# Side-chain replacements in a nanobody against a DNA protection protein

The target is a DNA starvation/stationary phase protection protein from a Planctomycetota bacterium: MRQQPLDQDLAALLADYQVLYMKLRGYHWTVTGPLFFGLHAKFEELYDEAAEKVDALAERLAARGARPPVTLREQLALARLKEDAGQPSANDMVRNVATDLETLNVSLRALEQAATRAGDAATQNLVQGYADGQEKTIWMLRAFLHG

The starting binder is a nanobody: DVQLVESGGGLVQAGGSLRLSCAASGFTISKYNMYWGRQAPGKGREWVSGIYAKHGKIAYASSVKGRFTISRDNAKNTLYLQMNNLKPEDTALYYCVKVRKGALSRNFDDESYGYWGQGTQVTVSS

Predicted complex (target, then binder):
């Protein structure tokens, strides 16, 4: 199947959400200390959202006639986000997630513009919704870090 | 409309036990993260224990771990806190908390975090 530029960007985005999903699951499992009561639940909420986005992006690729990356090896090779093999503090976990979401929002806004130029309203709507929702999440995480 | 009614508090000697109940109405407790919190005289609200809706995970503050047990009865829509080996420092007003979905705060005392009951007083004499 011939790969199109929009399909490459969608596949990379799918891979990024898979990395974020696993990072958030790891933080959900390992967070300790006085912030546990809130962060344990918030990281779970966020990884559920990431999993839904992985699924939706895979289905968008299929609807475009492209094959989504279906192995972890493929996804790690495509992802622009980095895994976290460290042992961050609770505050650093939140900071890392906020930073990753900011990185993703740059990619989402670029993809939104590319989808508009290609006349792909379905991709445009999908990634616009993600970026808008993530702006609110980033604001909440940054407020948490300052407060 | 949401209501949380705590009961089972009272005066008890150190080393004793109490069982707190929180009768919930207006929502299904199994669908929400549910906490016990407490407020000692002159102090802020402190998280004590929680039961998390997804997978039913249970957690405790280090100060009560091994002595307190949180549980729930979904058929009765009721949350419980069994408190054993009570100490004078456990003296506080104990609250049941329905955690707001999507809430995030560094401060457990932030009222935007969840819906709080009126509390039940636990007094532990030495």
């Amino acid at each position: 199947m011939r790969q199109q530029p929009l399909d490459q960007d969608l596949a990379a985005l799918l891979a990024d959400y898979q990395v974020l999903y696993m990072k958030l699951r790891g933080y959900h499992w390992t967070v300790t200390g006085p912030l546990f009561f809130g962060l344990h639940a918030k990281f779970e909420e966020l990884y559920d959202e990431a999993a839904e986005k992985v699924d939706a992006l895979a289905e968008r690729l299929a609807a475009r006639g492209a094959r989504p990356p279906v192995t972890l090896r493929e996804q790690l090779a495509l992802a622009r986000l980095k895994e976290d093999a460290g042992q961050p503090s609770a505050n650093d976990m939140v900071r890392n997630v906020a930073t990753d979401l900011e990185t993703l929002n740059v990619s989402l806004r670029a993809l939104e513009q590319a989808a508009t130029r290609a006349g792909d309203a379905a991709t445009q709507n999908l990634v616009q919704g993600y970026a808008d929702g993530q702006e609110k999440t980033i604001w909440m995480l940054r407020a948490f870090l300052h407060g | 409309d949401v209501q949380l009614v705590e009961s089972g508090g009272g005066l008890v000697q150190a080393g004793g036990s109490l069982r707190l109940s929180c009768a919930a109405s207006g929502f299904t407790i199994s669908k929400y993260n549910m906490y016990w919190g407490r407020q000692a005289p002159g102090k802020g609200r402190e998280w004590v224990s929680g039961i998390y809706a997804k997978h039913g995970k249970i957690a405790y503050a280090s100060s009560v771990k091994g002595r307190f047990t949180i549980s729930r009865d979904n058929a009765k829509n009721t949350l419980y806190l069994q408190m054993n080996n009570l100490k004078p420092e456990d003296t506080a007003l104990y609250y049941c908390v329905k955690v707001r979905k999507g809430a995030l705060s560094r401060n457990f005392d932030d009222e935007s975090y969840g819906y709080w009951g009126q509390g039940t007083q636990v007094t532990v004499s030495s």

The site is mostly helical. It spans target residues P34 to D48, including the aromatic pair F36 and F37, along with N91 and a patch from M140 to G147. Numbering is sequential along each chain, rather than following an antibody scheme. All structures and outcomes here are computed, not measured, and real binding may differ.

## S105P+R106L

Q: In the binder's CDR3, S105 grazes target F37 and F144. R106 lies against target L35, F144 and G147 and hydrogen-bonds to N91 and the F144 backbone. What do proline and leucine do here?

A: Predicted affinity is far lower, and no reliable pose emerges. Leucine cannot make arginine's hydrogen bonds and proline constrains the loop, so either could be responsible.

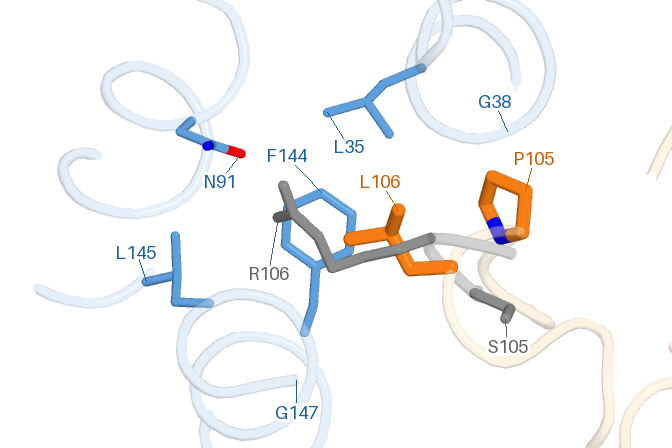
S105P+R106L near target L35, N91, F144 and G147, with old side chains gray, new ones orange and target residues blue. Here and below, any dashes link polar atoms that lie close in one sampled model; some don't hold up in repeat predictions, and the text doesn't count them.

## Y52F

Q: Binder Y52 in CDR2 rests on target F36, H40 and A41 and hydrogen-bonds to the F37 backbone. What happens without its hydroxyl?

A: The design outperforms the start in silico and becomes the running best. F52 still meets H40 and A41, though the hydrogen bond and F36 contact go. The hydroxyl may not have repaid the cost of burying it.

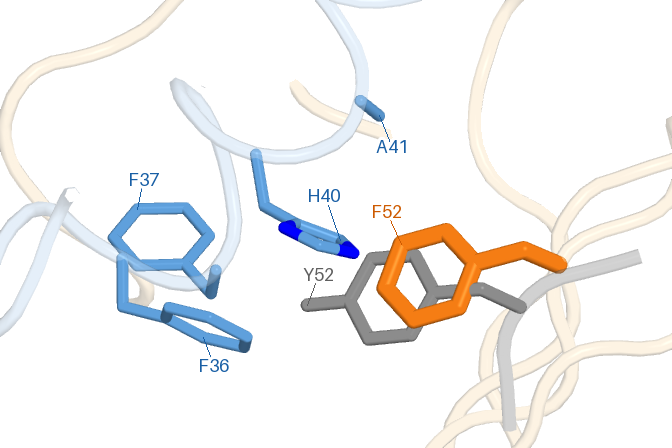
Y52F beside target F36, F37, H40 and A41.

## G102E

Q: Binder G102 in CDR3 hydrogen-bonds to target K42 through its backbone. How does glutamate fare beside that lysine?

A: It underperforms badly in silico, leaving the binding mode uncertain. A salt bridge might seem available, but the loop probably needs glycine's small size or backbone freedom.

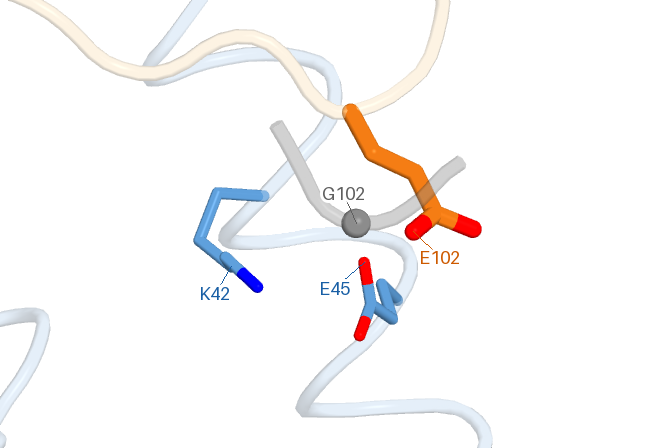
G102E with target K42 and E45.

## L104I

Q: Binder L104 in CDR3 nestles against target K42, M140, L141 and F144. What does its isomer do?

A: Predicted affinity is lower. I104 keeps K42 and F144 and reaches L39, but loses M140 and L141. Branching closer to the backbone seems to suit this hydrophobic patch less well.

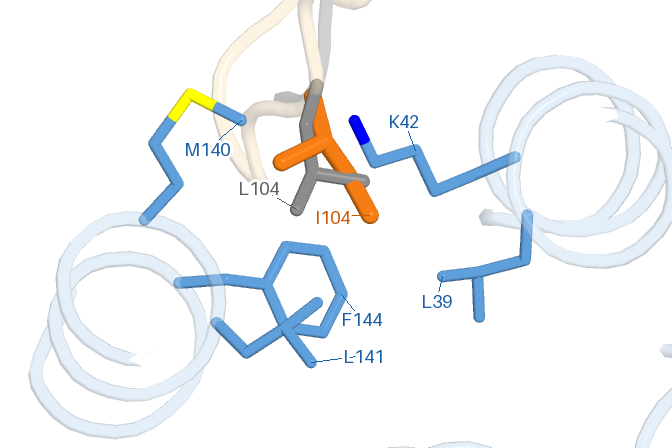
L104I among target L39, K42, M140, L141 and F144.

## Y35D+F52L

Q: Binder Y35 in CDR1 leans on target F37 and hydrogen-bonds to its backbone, while binder F52 covers H40 and A41. What if both rings are replaced?

A: The design heavily underperforms the running best in silico and has no dependable pose. A charge beside F37 could be costly, as could the lost aromatic surface, but the two replacements cannot be separated.

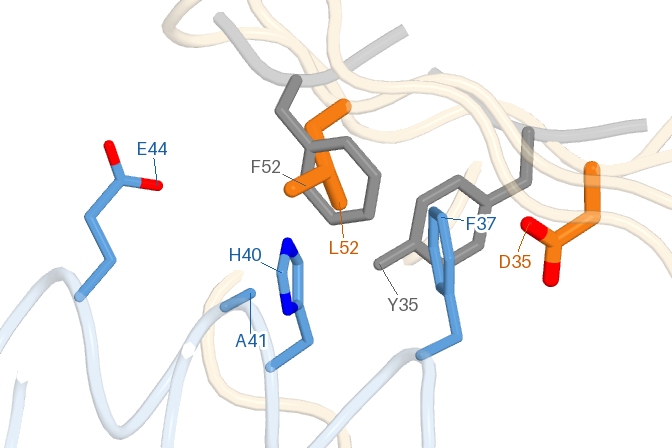
Y35D+F52L near target F37, H40 and A41.

## Y35V+G102V+F108A

Q: Binder Y35 and CDR3's F108 both contact target F37, and binder G102 bonds to K42. How do small aliphatic side chains serve at these positions?

A: Predicted affinity is much lower, with no convincing placement on the target. Removing rings around F37 and crowding position 102 are both plausible causes.

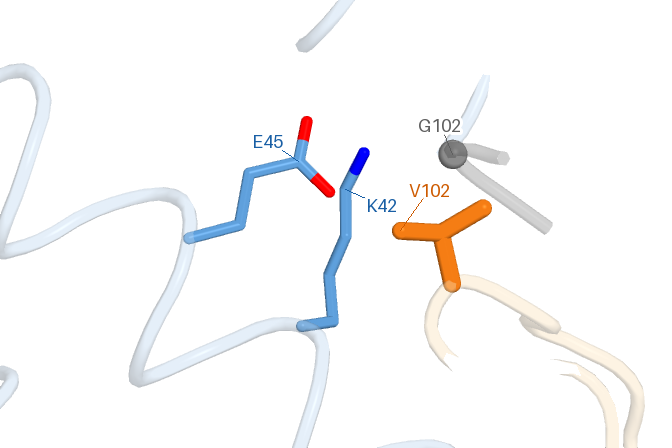
G102V with target K42 and E45.

## S105I+N107F+F108E

Q: In CDR3, S105 brushes target F37 and F144, N107 brushes F37, and F108 sits firmly against it. What follows from replacing all three?

A: This design underperforms in silico. E108 finds no lasting partner, while I105 only skims F144, and F107 skims P34 and F37. Elsewhere, binder W47 gains target P34 and binder L104 gains G38 and L39, but binder R106 loses G147. These gains may not offset the missing ring at 108.

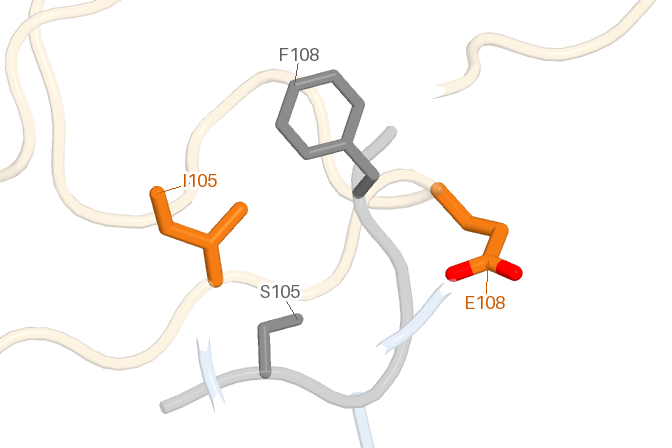
S105I and F108E, with the old binder laid onto the new pose and no target residue close enough to draw.

## G102S+L104Y

Q: Binder G102 bonds to target K42, and binder L104 contacts K42, M140, L141 and F144. What is the effect of a larger, hydroxyl-bearing residue at each?

A: Predicted affinity is sharply lower, and the complex cannot be modelled with confidence. Serine may disturb the loop, tyrosine may overfill the patch, or both.

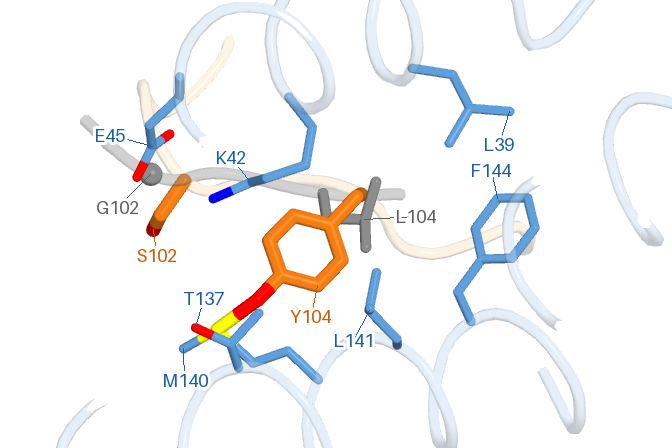
G102S+L104Y near target K42, M140, L141 and F144.

## I29F+I51V+F108Y

Q: Binder I29 in CDR1 and I51 in CDR2 have no persistent target contact, whereas binder F108 rests on target F37. How does this combination compare?

A: Predicted affinity is higher, and all three replacements enter the running best. Y108 stays on F37 and hydrogen-bonds to the target backbone at P34, L35, F37 and G38. F29 remains away from the target, V51 grazes F37, and binder L104 gains L39. The new hydroxyl is the likeliest contributor, although it is not tested alone.

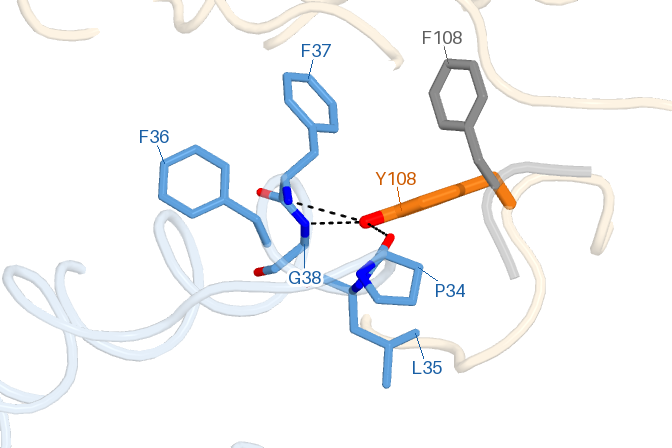
F108Y beside target P34, L35, F36, F37 and G38.

## N33L

Q: Binder N33 in CDR1 only lightly meets target F37 and A41. What does leucine do next to these nonpolar residues?

A: The design underperforms the running best in silico. L33 does settle against both residues, so the contacts do not explain the loss.

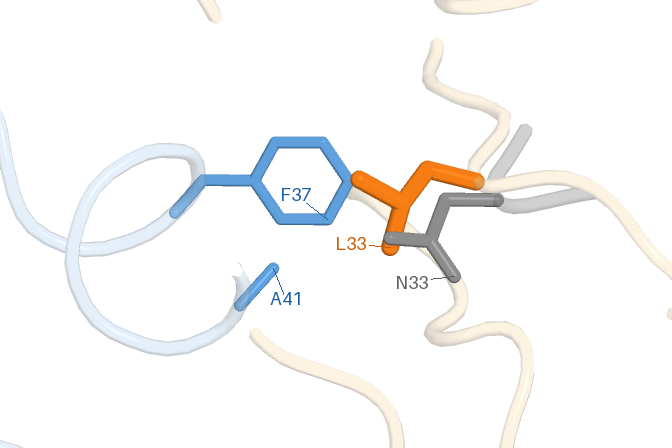
N33L with target F37 and A41.

## L104T

Q: Binder L104 now contacts target L39, K42, M140 and F144. What happens with threonine?

A: Predicted affinity is far lower, and no trustworthy pose remains. Threonine branches near the backbone like isoleucine but is shorter and polar, so it probably covers this patch poorly.

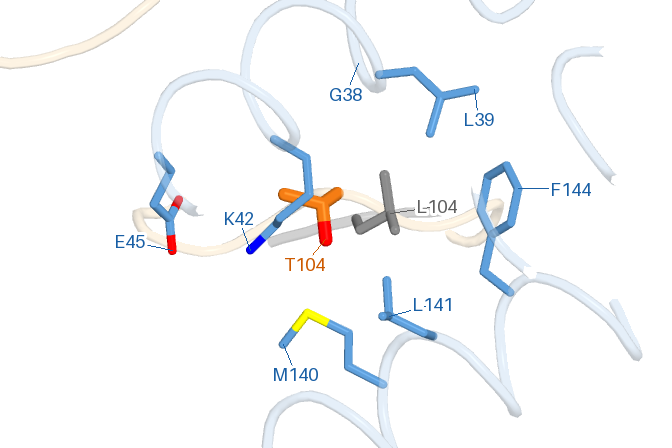
L104T laid onto the earlier design's pose, near target L39, K42, M140 and F144.

## M34L+Y113N

Q: Binder M34 in CDR1 has only glancing contact with target F37, as does CDR3's Y113 with F37 and G38. How does replacing them turn out?

A: The design underperforms by a wide margin in silico, with its placement unresolved. Such faint contacts hardly account for this, and either residue may instead support the binder's own shape.

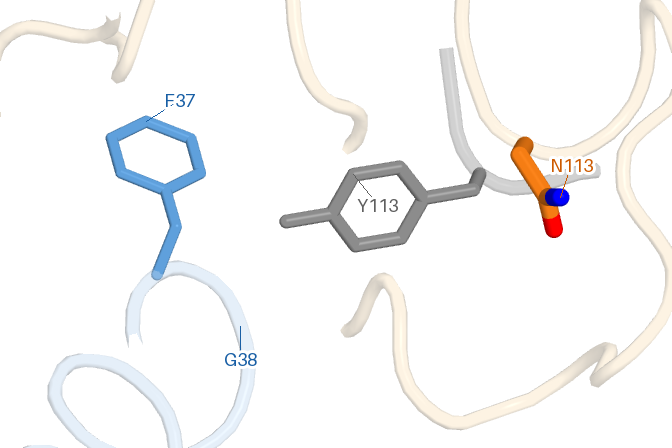
Y113N laid onto the earlier design's pose, near target F37 and G38.

## Y35I

Q: In the running best, binder Y35 lies against target F37 without its earlier hydrogen bond. How does isoleucine compare?

A: Predicted affinity is much lower. I35 still meets F37, and binder N33 now presses on it too, so lost contacts are not the explanation. A flat ring may simply match F37 better.

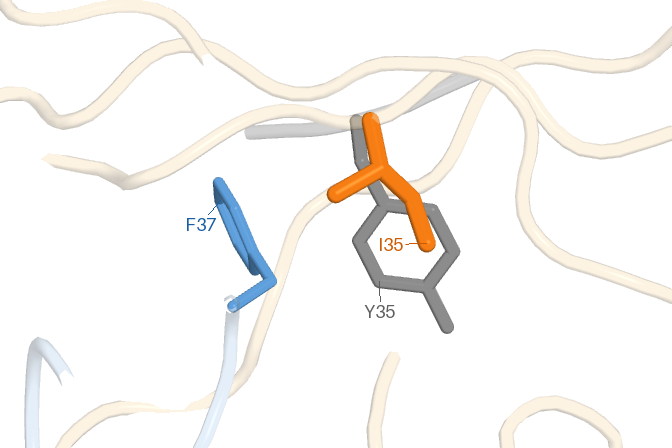
Y35I beside target F37.

## K57W+A103S+L104F

Q: Binder K57 in CDR2 skims target H28 and H40, binder A103 in CDR3 skims K42, and binder L104 covers L39, K42, M140 and F144. What comes of enlarging all three?

A: In silico the design severely underperforms, and no clear binding mode appears. Phenylalanine may be too bulky at 104, but the other replacements could also be responsible.

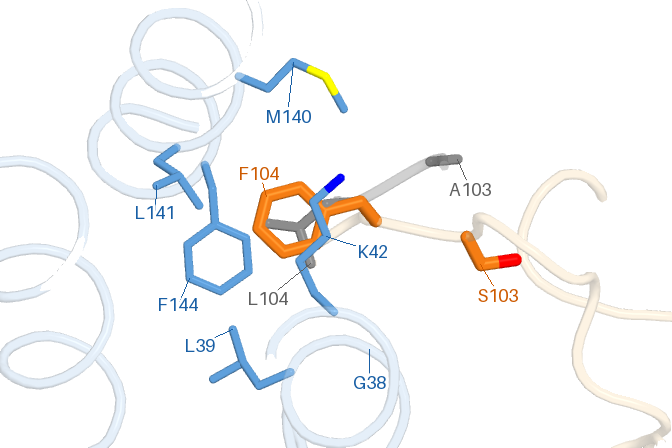
A103S and L104F near target L39, K42, M140 and F144.

## G50D

Q: Binder G50 in CDR2 sits at the edge of contact with target F37. What does aspartate do there?

A: Predicted affinity is greatly lower, with no reliable pose. Aspartate probably forces both bulk and charge into a tight space beside the target's ring.

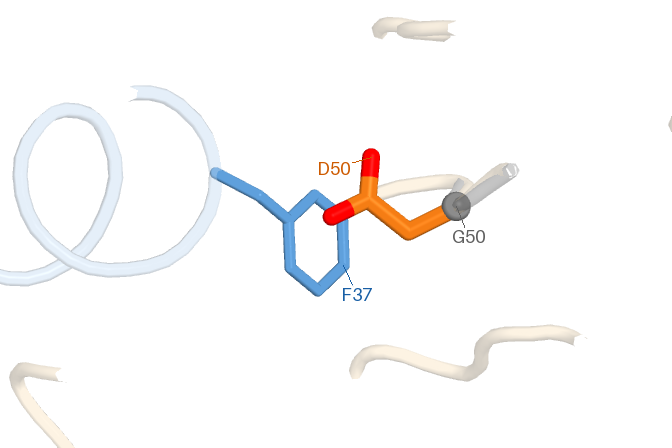
G50D laid onto the earlier design's pose, beside target F37.

## K54R+G102F

Q: Binder K54 in CDR2 lies along target E44 and forms a salt bridge with D48, while binder G102 bonds to K42. How do arginine and phenylalanine fare?

A: The pair strongly underperforms in silico and yields no credible complex. Arginine keeps the positive charge, and every design replacing G102 has lost its pose, so G102F is the likelier cause. K54R is not tested alone.

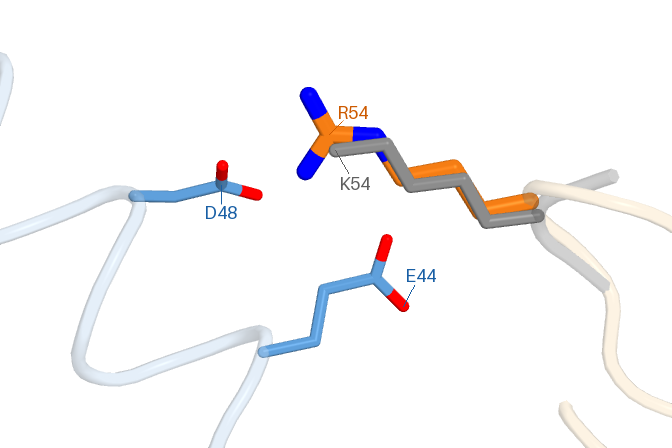
K54R laid onto the earlier design's pose, near target E44 and D48.

## Y35F+D109S

Q: Binder Y35 rests on target F37, and binder D109 in CDR3 has no stable target contact. What if one loses its hydroxyl and the other its charge?

A: The design outperforms the running best in silico, and both replacements are kept. F35 stays on F37, S109 remains off the target, and binder L104 loses L39. Shedding a hydroxyl that no longer bonds to the target may help, but so may the change in charge.

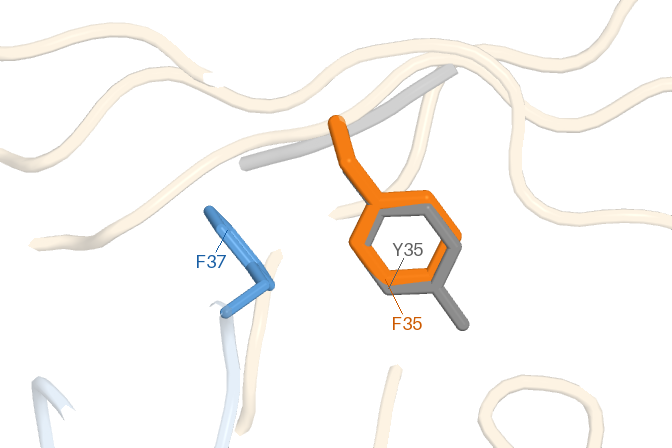
Y35F beside target F37.

## The overall best design

The best design carries I29F+Y35F+I51V+Y52F+F108Y+D109S. Its predicted affinity is far higher than the start's, and its interface is modelled with confidence.

Its sequence is: DVQLVESGGGLVQAGGSLRLSCAASGFTFSKYNMFWGRQAPGKGREWVSGVFAKHGKIAYASSVKGRFTISRDNAKNTLYLQMNNLKPEDTALYYCVKVRKGALSRNYSDESYGYWGQGTQVTVSS

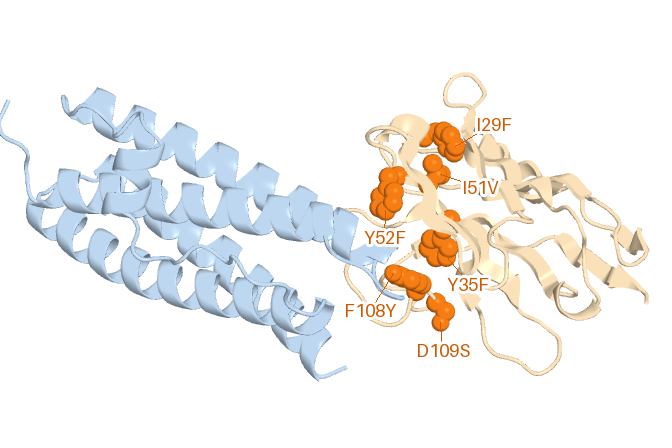
The whole final complex, with the target pale blue, the binder pale orange and side chains that differ from the start as orange spheres.

## What this target wants from a binder

The predictions favor a largely aromatic surround for target F37, supplied by binder F35, W47, F52 and V99. Binder F52 also covers target F36, H40 and A41, with A59 adding to the F36 contact. At binder position 108 they favor tyrosine, which in the final model hydrogen-bonds to the target backbone at P34, L35 and G38.

In CDR3, they favor glycine at 102 for the backbone bond to target K42, and leucine at 104 against K42, M140 and F144. The best design also retains polar anchors, none of them tested alone. Binder R106 bonds to target N91 and the F144 backbone, binder K54 pairs with E44, and binder K57 bonds to H40.

The predictions disfavor aspartate at binder position 50, leucine at 33, and isoleucine or threonine at 104. Designs that replace G102, remove the ring at 35 or 108, or put a ring at 104 all underperform in silico, though often alongside other replacements. Close fit appears to matter more here than added hydrophobic contact.